# Substitutions in a minibinder against a Mediterraneibacter lyase

The target was a Mediterraneibacter protein classed among lactoylglutathione lyase and related lyases.

Target sequence: MRLRNILIVVEDIEKSKKFYHDLFGLDVILDNEENVILTEGLVLQEKTIWKNFLERDIISENNSCELYFEEKNIEAFVEKLDKLYPDIKYVNRLMTHSWGQKIVRFYDLDGNLIEVGTPM

Starting minibinder: SSRLQRRLRRIARRNQRRVRRLLRELEEEASSDEQLEAIREARKKFRKFNRKVKKYIEEVSEDDDEDEVENIVFTAFRLMIMEIMYRAASQ

The two are predicted to dock like this:
Amino acid sequence: MRLRNILIVVEDIEKSKKFYHDLFGLDVILDNEENVILTEGLVLQEKTIWKNFLERDIISENNSCELYFEEKNIEAFVEKLDKLYPDIKYVNRLMTHSWGQKIVRFYDLDGNLIEVGTPM
Amino acid sequence: SSRLQRRLRRIARRNQRRVRRLLRELEEEASSDEQLEAIREARKKFRKFNRKVKKYIEEVSEDDDEDEVENIVFTAFRLMIMEIMYRAASQ
């Protein structure tokens, strides 16, 4: 058994493609309009299709999982994040753990939880 | 390379046959003009999807990991099938 992909639900595919490319350099592998396969096994899925297929509400900011990204220059990353997405919703601002790692947490455009941390 | 591309084309063709069978079955079971129009739109989307898969396969190189590129094709068809079912149910 293998983990094949991780699917996140988004309202606006084109905005989310740009978001994940701008911040994390994820590239489009296959764009099927309402679903898009990105590098690193991430799939963007249009919200209306997914809600109707599951017959369940999609719950924003549910905190049930997180995408974790590693960034060596986290200060420059936060400057870019604030410049490109000034209305981004932080869960916590840039902080340093007692063991020395720096991290920041925020939601993507659709309330999917993201953490960015320095290499350990 | 050309061996990997040929394998991916075989995978795609097999799944295309499965999707075409699905579309025929949906068409045979359709009870309204609305459902038939939704199936026609799904066929149009499927043709566009097939062109995108063909382009992806043509860009695969010998340096690509076989399991990763096969996974891309499988994932694409799985999601396309789910979208076809959604479109057909939308009436």

All structures, and all verdicts on whether a change strengthened, weakened or preserved binding, were computed rather than measured.

## D67A and Y86E

The first design changed binder helix 3, where D67 formed salt bridges with target R2 and R4, and Y86 rested against target I49 and N52. With both substitutions, binding was predicted to be comparable, so the starting design remained the current lead.

A67 made a backbone hydrogen bond to target R2, while E86 only grazed the target. New contacts from binder N71 and F74 to target R4 may have offset the losses.

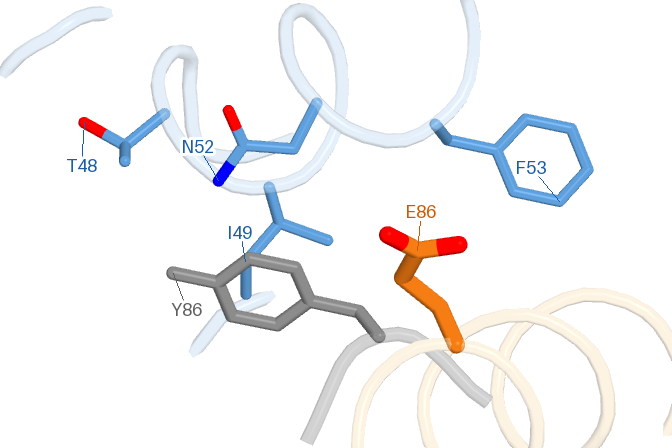
Y86E beside target T48, I49, N52 and F53, with the old side chain gray, the new one orange and target residues blue. The close-ups each come from a single predicted structure, whose polar contacts are dashed; the text counts only contacts that most of the models share.

## K45I and L79V

On binder helix 2, K45 paired with target E33 and E34 and hydrogen-bonded to the backbone of N32. On helix 3, L79 lay against target N35. Of the two designs, the current lead was by far the better predicted binder.

The variant could not be placed reliably on the target. Losing the lysine's charge and shortening the leucine were both plausible causes.

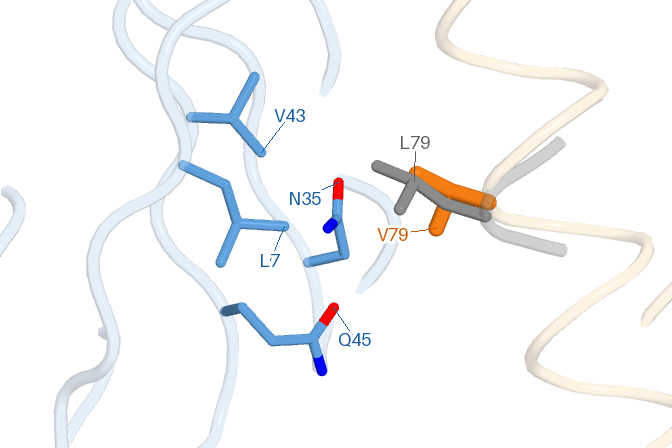
L79V near target L7, N35, V43 and Q45.

## K52N, Y56I and L79S

Binder K52 hydrogen-bonded to the backbone of target D31, its helix 2 neighbor Y56 touched target I29, and L79 met target N35. Replacing all three brought a large loss in predicted affinity.

No dependable binding arrangement emerged, though the smaller side chains may simply have fallen short of their partners.

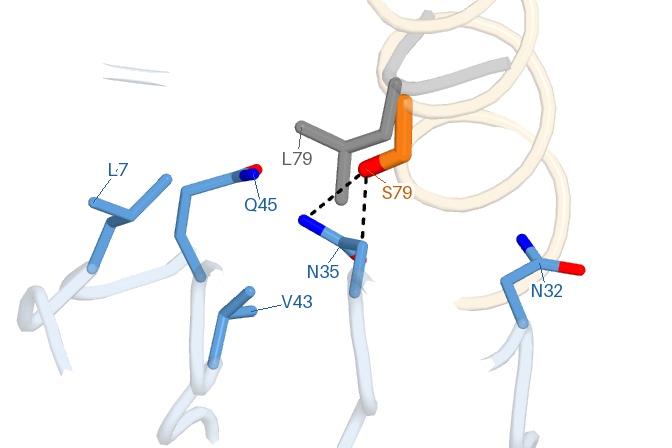
L79S among target L7, N32, N35, V43 and Q45.

## D67Q, R78Y and L79Q

This design replaced the binder's salt-bridging D67, its L79 beside target N35, and its R78, which brushed target N5. With these helix 3 substitutions, binding was expected to be poorer.

The modelled complex was too uncertain to explain why, although an altered L79 had again accompanied a loss.

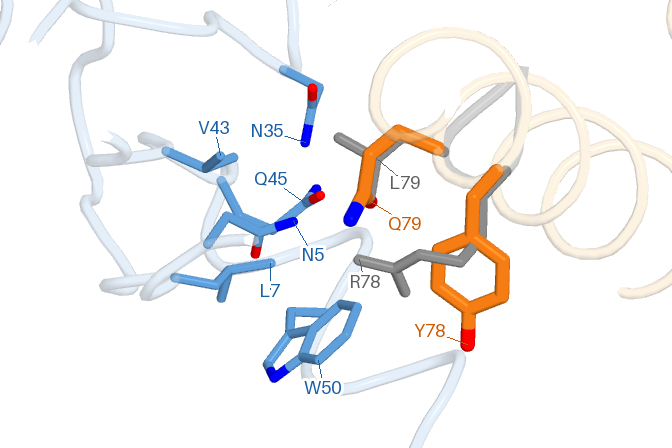
L79Q and R78Y near target N5, L7, N35 and W50.

## K45V, F49D and L79E

Binder K45 faced target E33 and E34, F49 on helix 2 leaned on target N32, and L79 touched target N35. Between this variant and the current lead, the prediction strongly favored the lead.

The variant's placement was unresolved. Removing a positive charge and adding acids near an acidic stretch of the target may have caused repulsion.

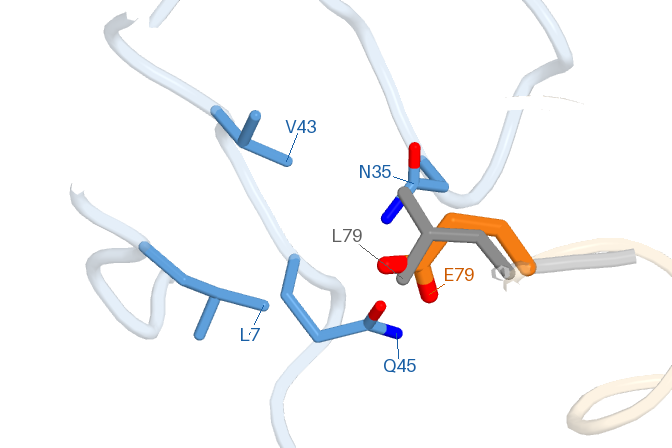
L79E with target L7, N35, V43 and Q45.

## E41F and M82P

Binder E41, on helix 2, had no lasting contact with the target, while M82, on helix 3, sat against target W50 and F53. The variant showed a large gain in predicted affinity and became the current lead, carrying both substitutions forward.

P82 kept those aromatic partners, and F41 made no steady contact. Binder Y86 reached target T48, and binder E83 traded a like-charge encounter with target E34 for packing, though K45 lost its bridge to that glutamate. Proline can bend a helix and may have reseated this one, but neither substitution was tested alone.

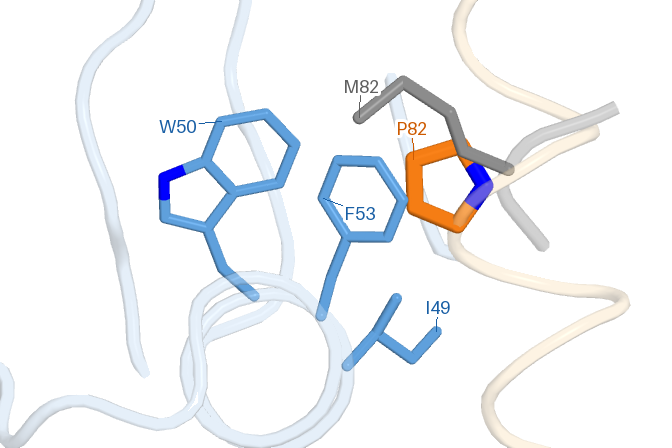
M82P beside target I49, W50 and F53.

## F49N, R78L and A89T

In the new lead, binder F49 touched target N32, R78 hydrogen-bonded to target N5, and A89, late in helix 3, had no steady partner. With all three replaced, binding was predicted to weaken.

Binder N49 hydrogen-bonded to target N32, and T89 skimmed target N52. Both L78 and the unchanged T75 now lacked a hydrogen bond to target N5, which may have outweighed new packing elsewhere on helix 3.

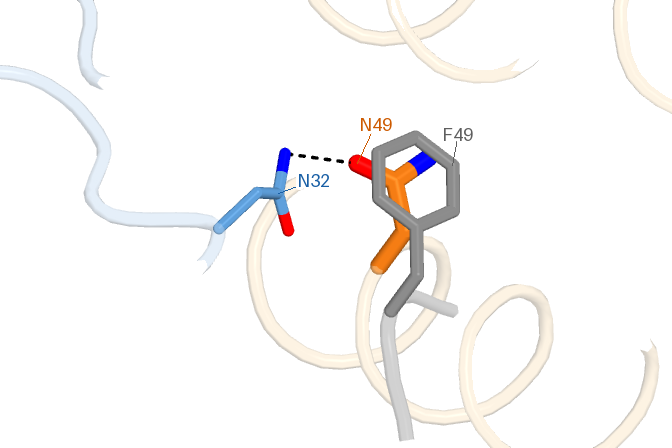
F49N next to target N32.

## K52D, N71K and L79F

Binder K52 and N71 hydrogen-bonded to the target backbone at D31 and R4 respectively, and L79 lay against target N35. Of the variant and the current lead, the lead was much the better modelled binder.

No trustworthy complex was found. Repulsion was a reasonable suspect, since the design put an acid near target D31 and a base near target R4.

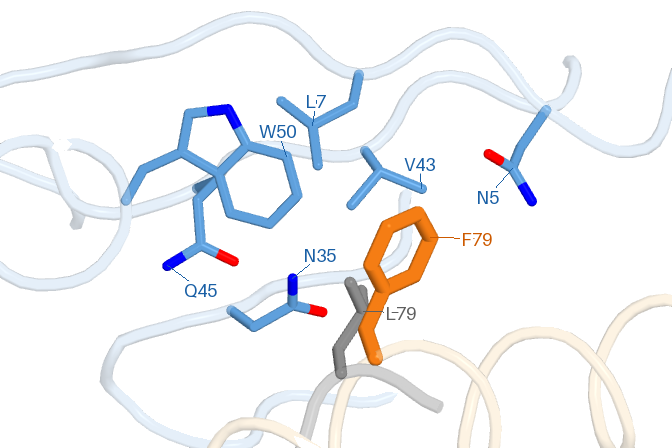
L79F among target L7, N35, V43 and W50.

## K48G, F49V and K52R

Along binder helix 2, K48 formed a salt bridge with target E33, F49 touched target N32, and K52 bonded to the backbone of target D31. Predicted affinity came out about level, and the current lead stayed.

G48 lost the bridge, but V49 still touched target N32. R52 kept the backbone bond, hydrogen-bonded to target N32 and paired with E33, probably covering for the missing K48.

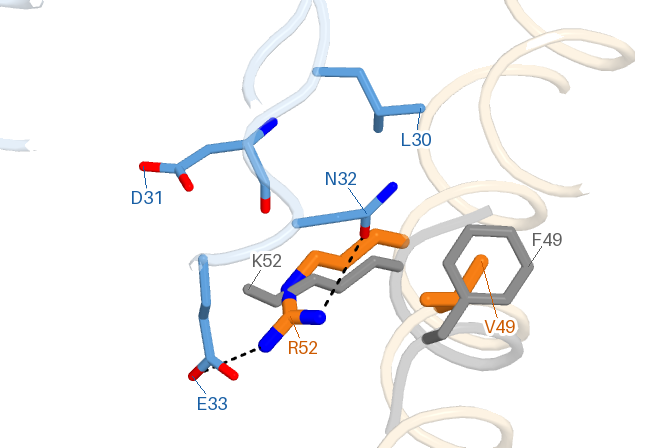
K52R and F49V beside target L30, D31, N32 and E33.

## P82N, M85L and R87H

On binder helix 3, P82 rested on target W50 and F53, while M85 and R87 lightly touched target N52 and E34 respectively. With these substitutions, binding was expected to be far poorer.

N82 retained only target F53, and L85 and H87 had no steady partners. Binder Y86 lost target T48, and binder E83 again faced the like charge of target E34. That reversal suggested the proline had helped position the helix.

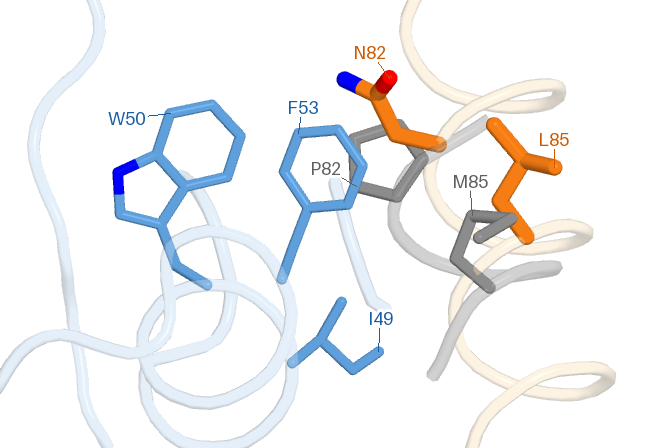
P82N and M85L near target I49, W50 and F53.

## D67Y, N71Y and A76I

Binder D67 paired with target R2 and R4, N71 also engaged R4, and A76, midway along helix 3, grazed target L30 and I37. The better predicted binder of the two was the current lead, by a wide margin.

Y67 lay against target R2, Y71 hydrogen-bonded to target R4 and N5, and I76 met target L30, N32 and I37. These contacts did not explain the loss, though the added bulk may have fitted poorly.

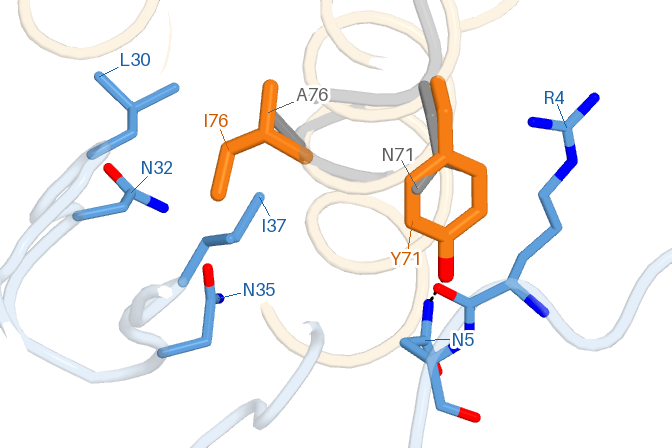
N71Y and A76I with target R4, N5, L30, N32 and I37.

## D67W, T75Y and M80S

Besides the salt-bridging D67, this design replaced binder T75, which hydrogen-bonded to target N5 and touched I37, and binder M80, which brushed target N32. The result was a steep drop in predicted affinity.

W67 lay against the target arginines, Y75 touched target N5 and V43, and S80 hydrogen-bonded to target N35. Binder positions 75 and 78 both lost their hydrogen bonds to N5, perhaps because tyrosine was too large for the threonine's place.

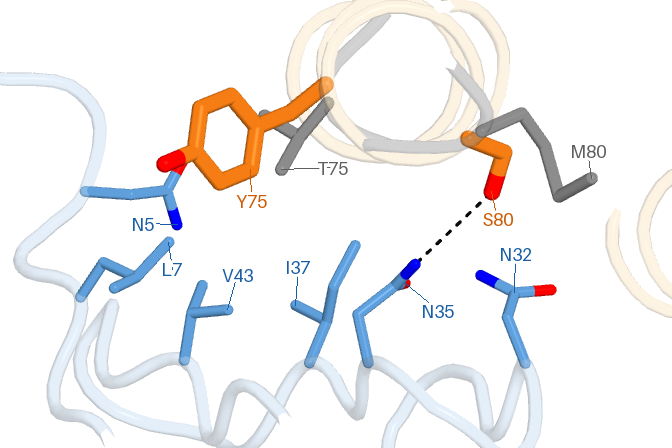
T75Y and M80S near target N5, N32, N35, I37 and V43.

## I72F and Y86Q

On binder helix 3, I72 nestled against target I29, L30 and I37, and Y86 covered target T48, I49 and N52. With both changed, binding was predicted to be much weaker.

The variant had no reliable placement. Since an earlier design had tolerated losing Y86, suspicion fell on the phenylalanine crowding the target's aliphatic patch.

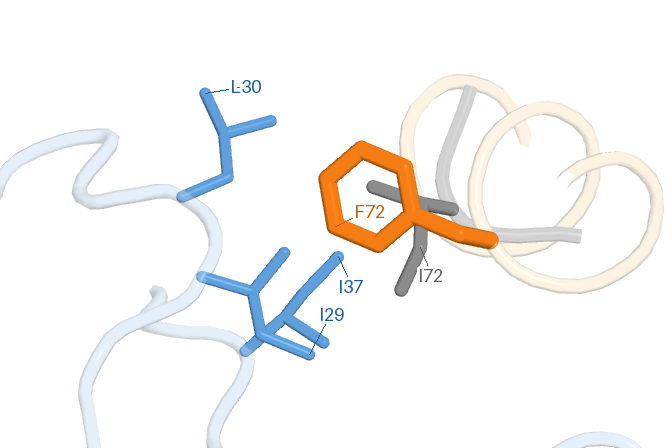
I72F beside target I29, L30 and I37.

## I72L, R78K and L79F

Binder I72 occupied that same patch, R78 hydrogen-bonded to target N5, and L79 touched target N35. Compared with this variant, the current lead was far the better computed binder.

L72 lost target L30, and K78 made no steady contact. F79 spread across target L7, N35, V43 and W50, but its wider reach apparently either failed to repay those losses or added strain.

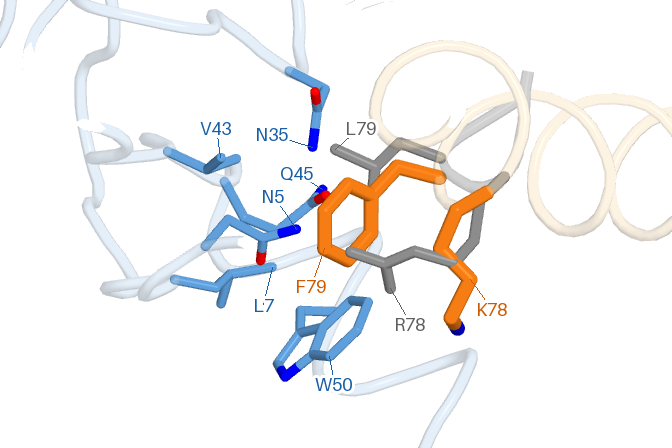
L79F and R78K among target N5, L7, N35, V43 and W50.

## E59S, E83V and R87Y

Binder E59, on helix 2, had no steady partner. On helix 3, E83 lay against target E34 and I49, and R87 just reached E34. The variant gained predicted affinity and became the current lead, with all three substitutions kept.

V83 preserved the packing, Y87 leaned on and hydrogen-bonded to target E34, and binder K45 regained its salt bridge there. S59 stayed unengaged. Removing an acid from beside the target's glutamate probably helped, as may the tyrosine's contacts.

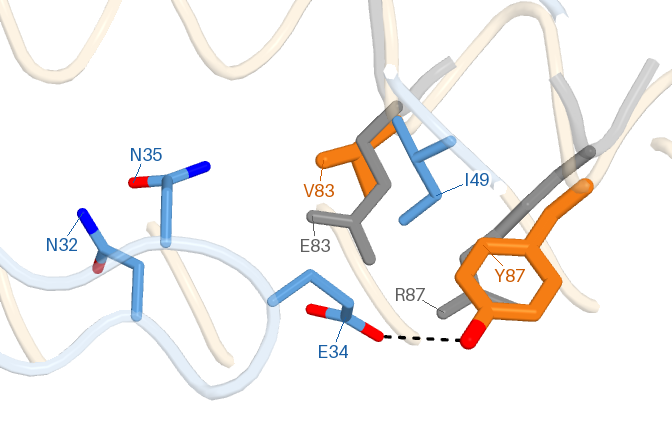
E83V and R87Y near target N32, E34, N35 and I49.

## K45M, I72V and A76Q

Binder K45 paired with target E33 and E34, I72 touched target I29, L30 and I37, and A76 skimmed the edge of that patch. With these substitutions, binding was expected to be poorer.

M45 formed no salt bridges, V72 lost target I37, and binder K52 lost its bond to target D31. New hydrogen bonds to target N32, from Q76 and K48, were among gains that seemingly could not compensate.

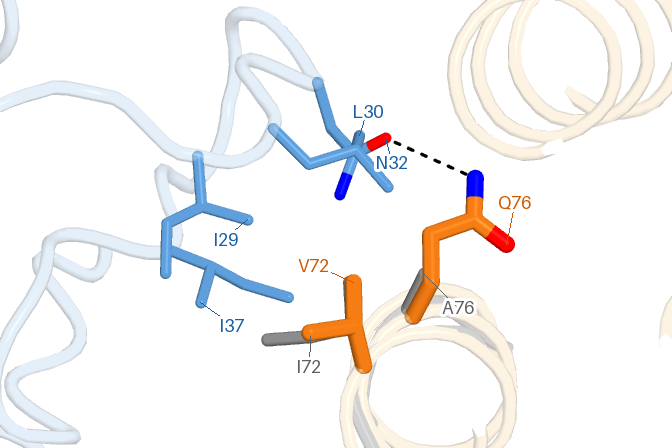
I72V and A76Q with target I29, L30, N32 and I37.

## A76L and Y87V

Binder A76 made glancing contact with target L30, N32 and I37, while Y87 held target E34 through packing and a hydrogen bond. Of the two designs, the current lead was predicted to bind far better.

L76 pressed against target L30 and I37, binder I72 lost L30, and V87 let go of target E34. The leucine may have displaced its neighbor, while valine was probably too short to replace tyrosine.

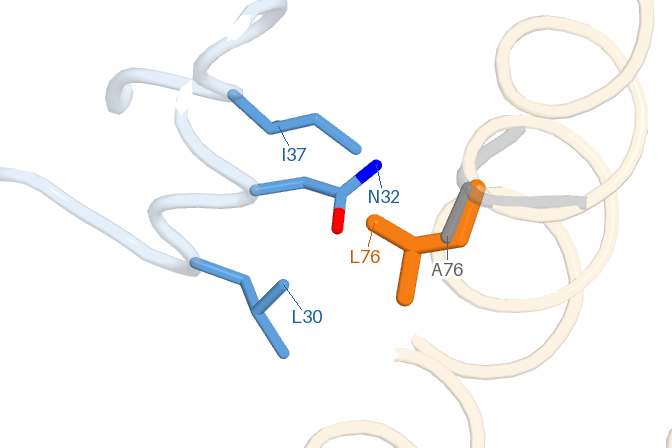
A76L beside target L30, N32 and I37.

## V83E and Y87R

Binder V83 touched target E34 and I49, and Y87 hydrogen-bonded to E34. Restoring their starting residues while keeping S59 lowered predicted affinity.

E83 kept the same partners, and R87 formed a salt bridge with target E34. This isolated V83 and Y87 as a useful pair, and suggested that the bridge was worth less than uncharged packing with a hydrogen bond.

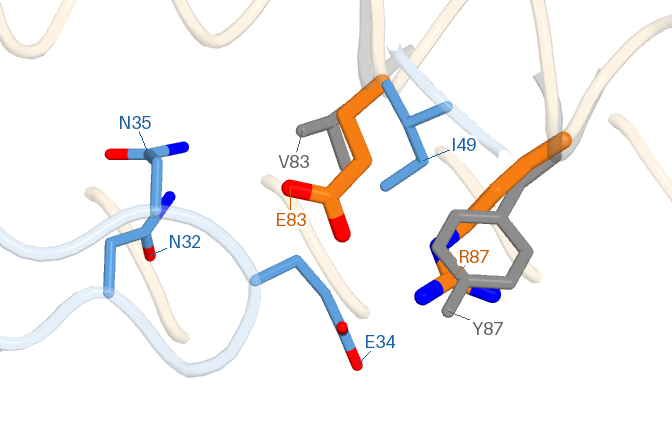
V83E and Y87R near target N32, E34, N35 and I49.

## K45R, K48Q and F49I

Binder K45 paired with target E33 and E34, K48 also paired with E33, and F49 rested on target N32. With all three replaced, binding was predicted to be comparable, and the current lead was retained.

R45 kept the salt bridges and bonded to the backbone of target N32, which the new isoleucine also touched. Q48 had no steady contact, suggesting its charge was dispensable while another basic residue served E33.

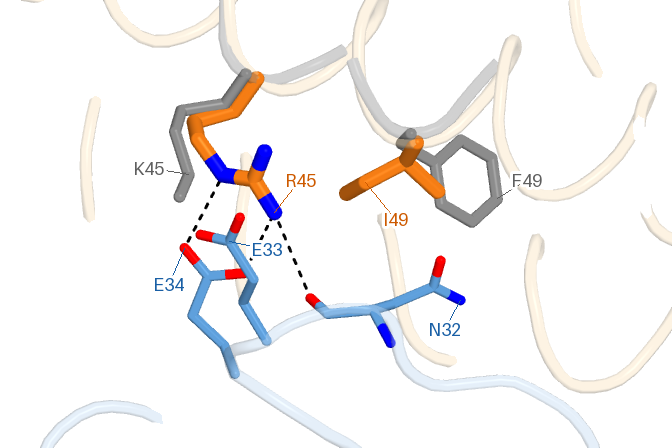
K45R and F49I beside target N32, E33 and E34.

## The final design

The best design overall carried E41F, E59S, M82P, E83V and R87Y. It was predicted to bind far better than the start, with a confidently modelled interface.

Final sequence: SSRLQRRLRRIARRNQRRVRRLLRELEEEASSDEQLEAIRFARKKFRKFNRKVKKYIESVSEDDDEDEVENIVFTAFRLMIPVIMYYAASQ

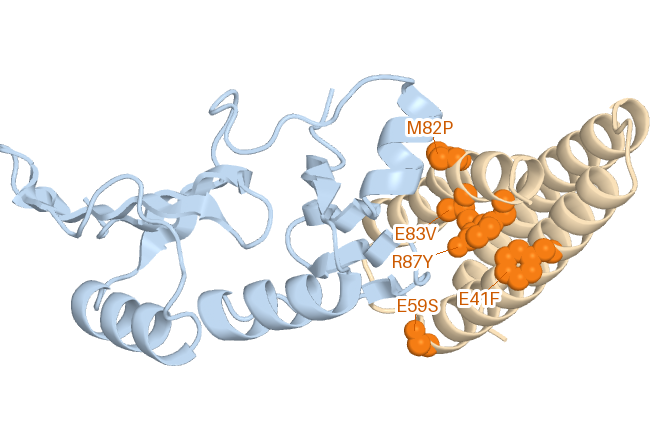
The whole final complex, with the target pale blue, the binder pale orange and side chains that differ from the start as orange spheres.

## What this target wants from a binder

Substitutions always came in groups, so preferences at single positions remain inferences.

On binder helix 2, the predictions favored positive charge facing the target's acidic D31 to E34 stretch: lysine or arginine at 45 and 52, with K48 more expendable. Binder position 49 accepted phenylalanine, valine or isoleucine against target N32, whereas polar replacements accompanied losses.

Along helix 3, they favored a close fit: isoleucine at 72 on target I29, L30 and I37, a small alanine at 76, and leucine at 79 against target N35 and W50. Binder T75 and R78 supplied hydrogen bonds to target N5, and N71 sat against target R4. The salt bridges of binder D67 could be spared in a design carrying alanine there.

Toward the end of that helix, the predictions favored proline at 82 against target F53, and valine at 83 with tyrosine at 87 around target E34, while binder Y86 covered target T48, I49 and N52.

They disfavored acids facing the target's acidic stretch, bulkier residues at binder positions 71, 75 and 76, and replacements for I72 or L79, even when the new side chain touched more of the target.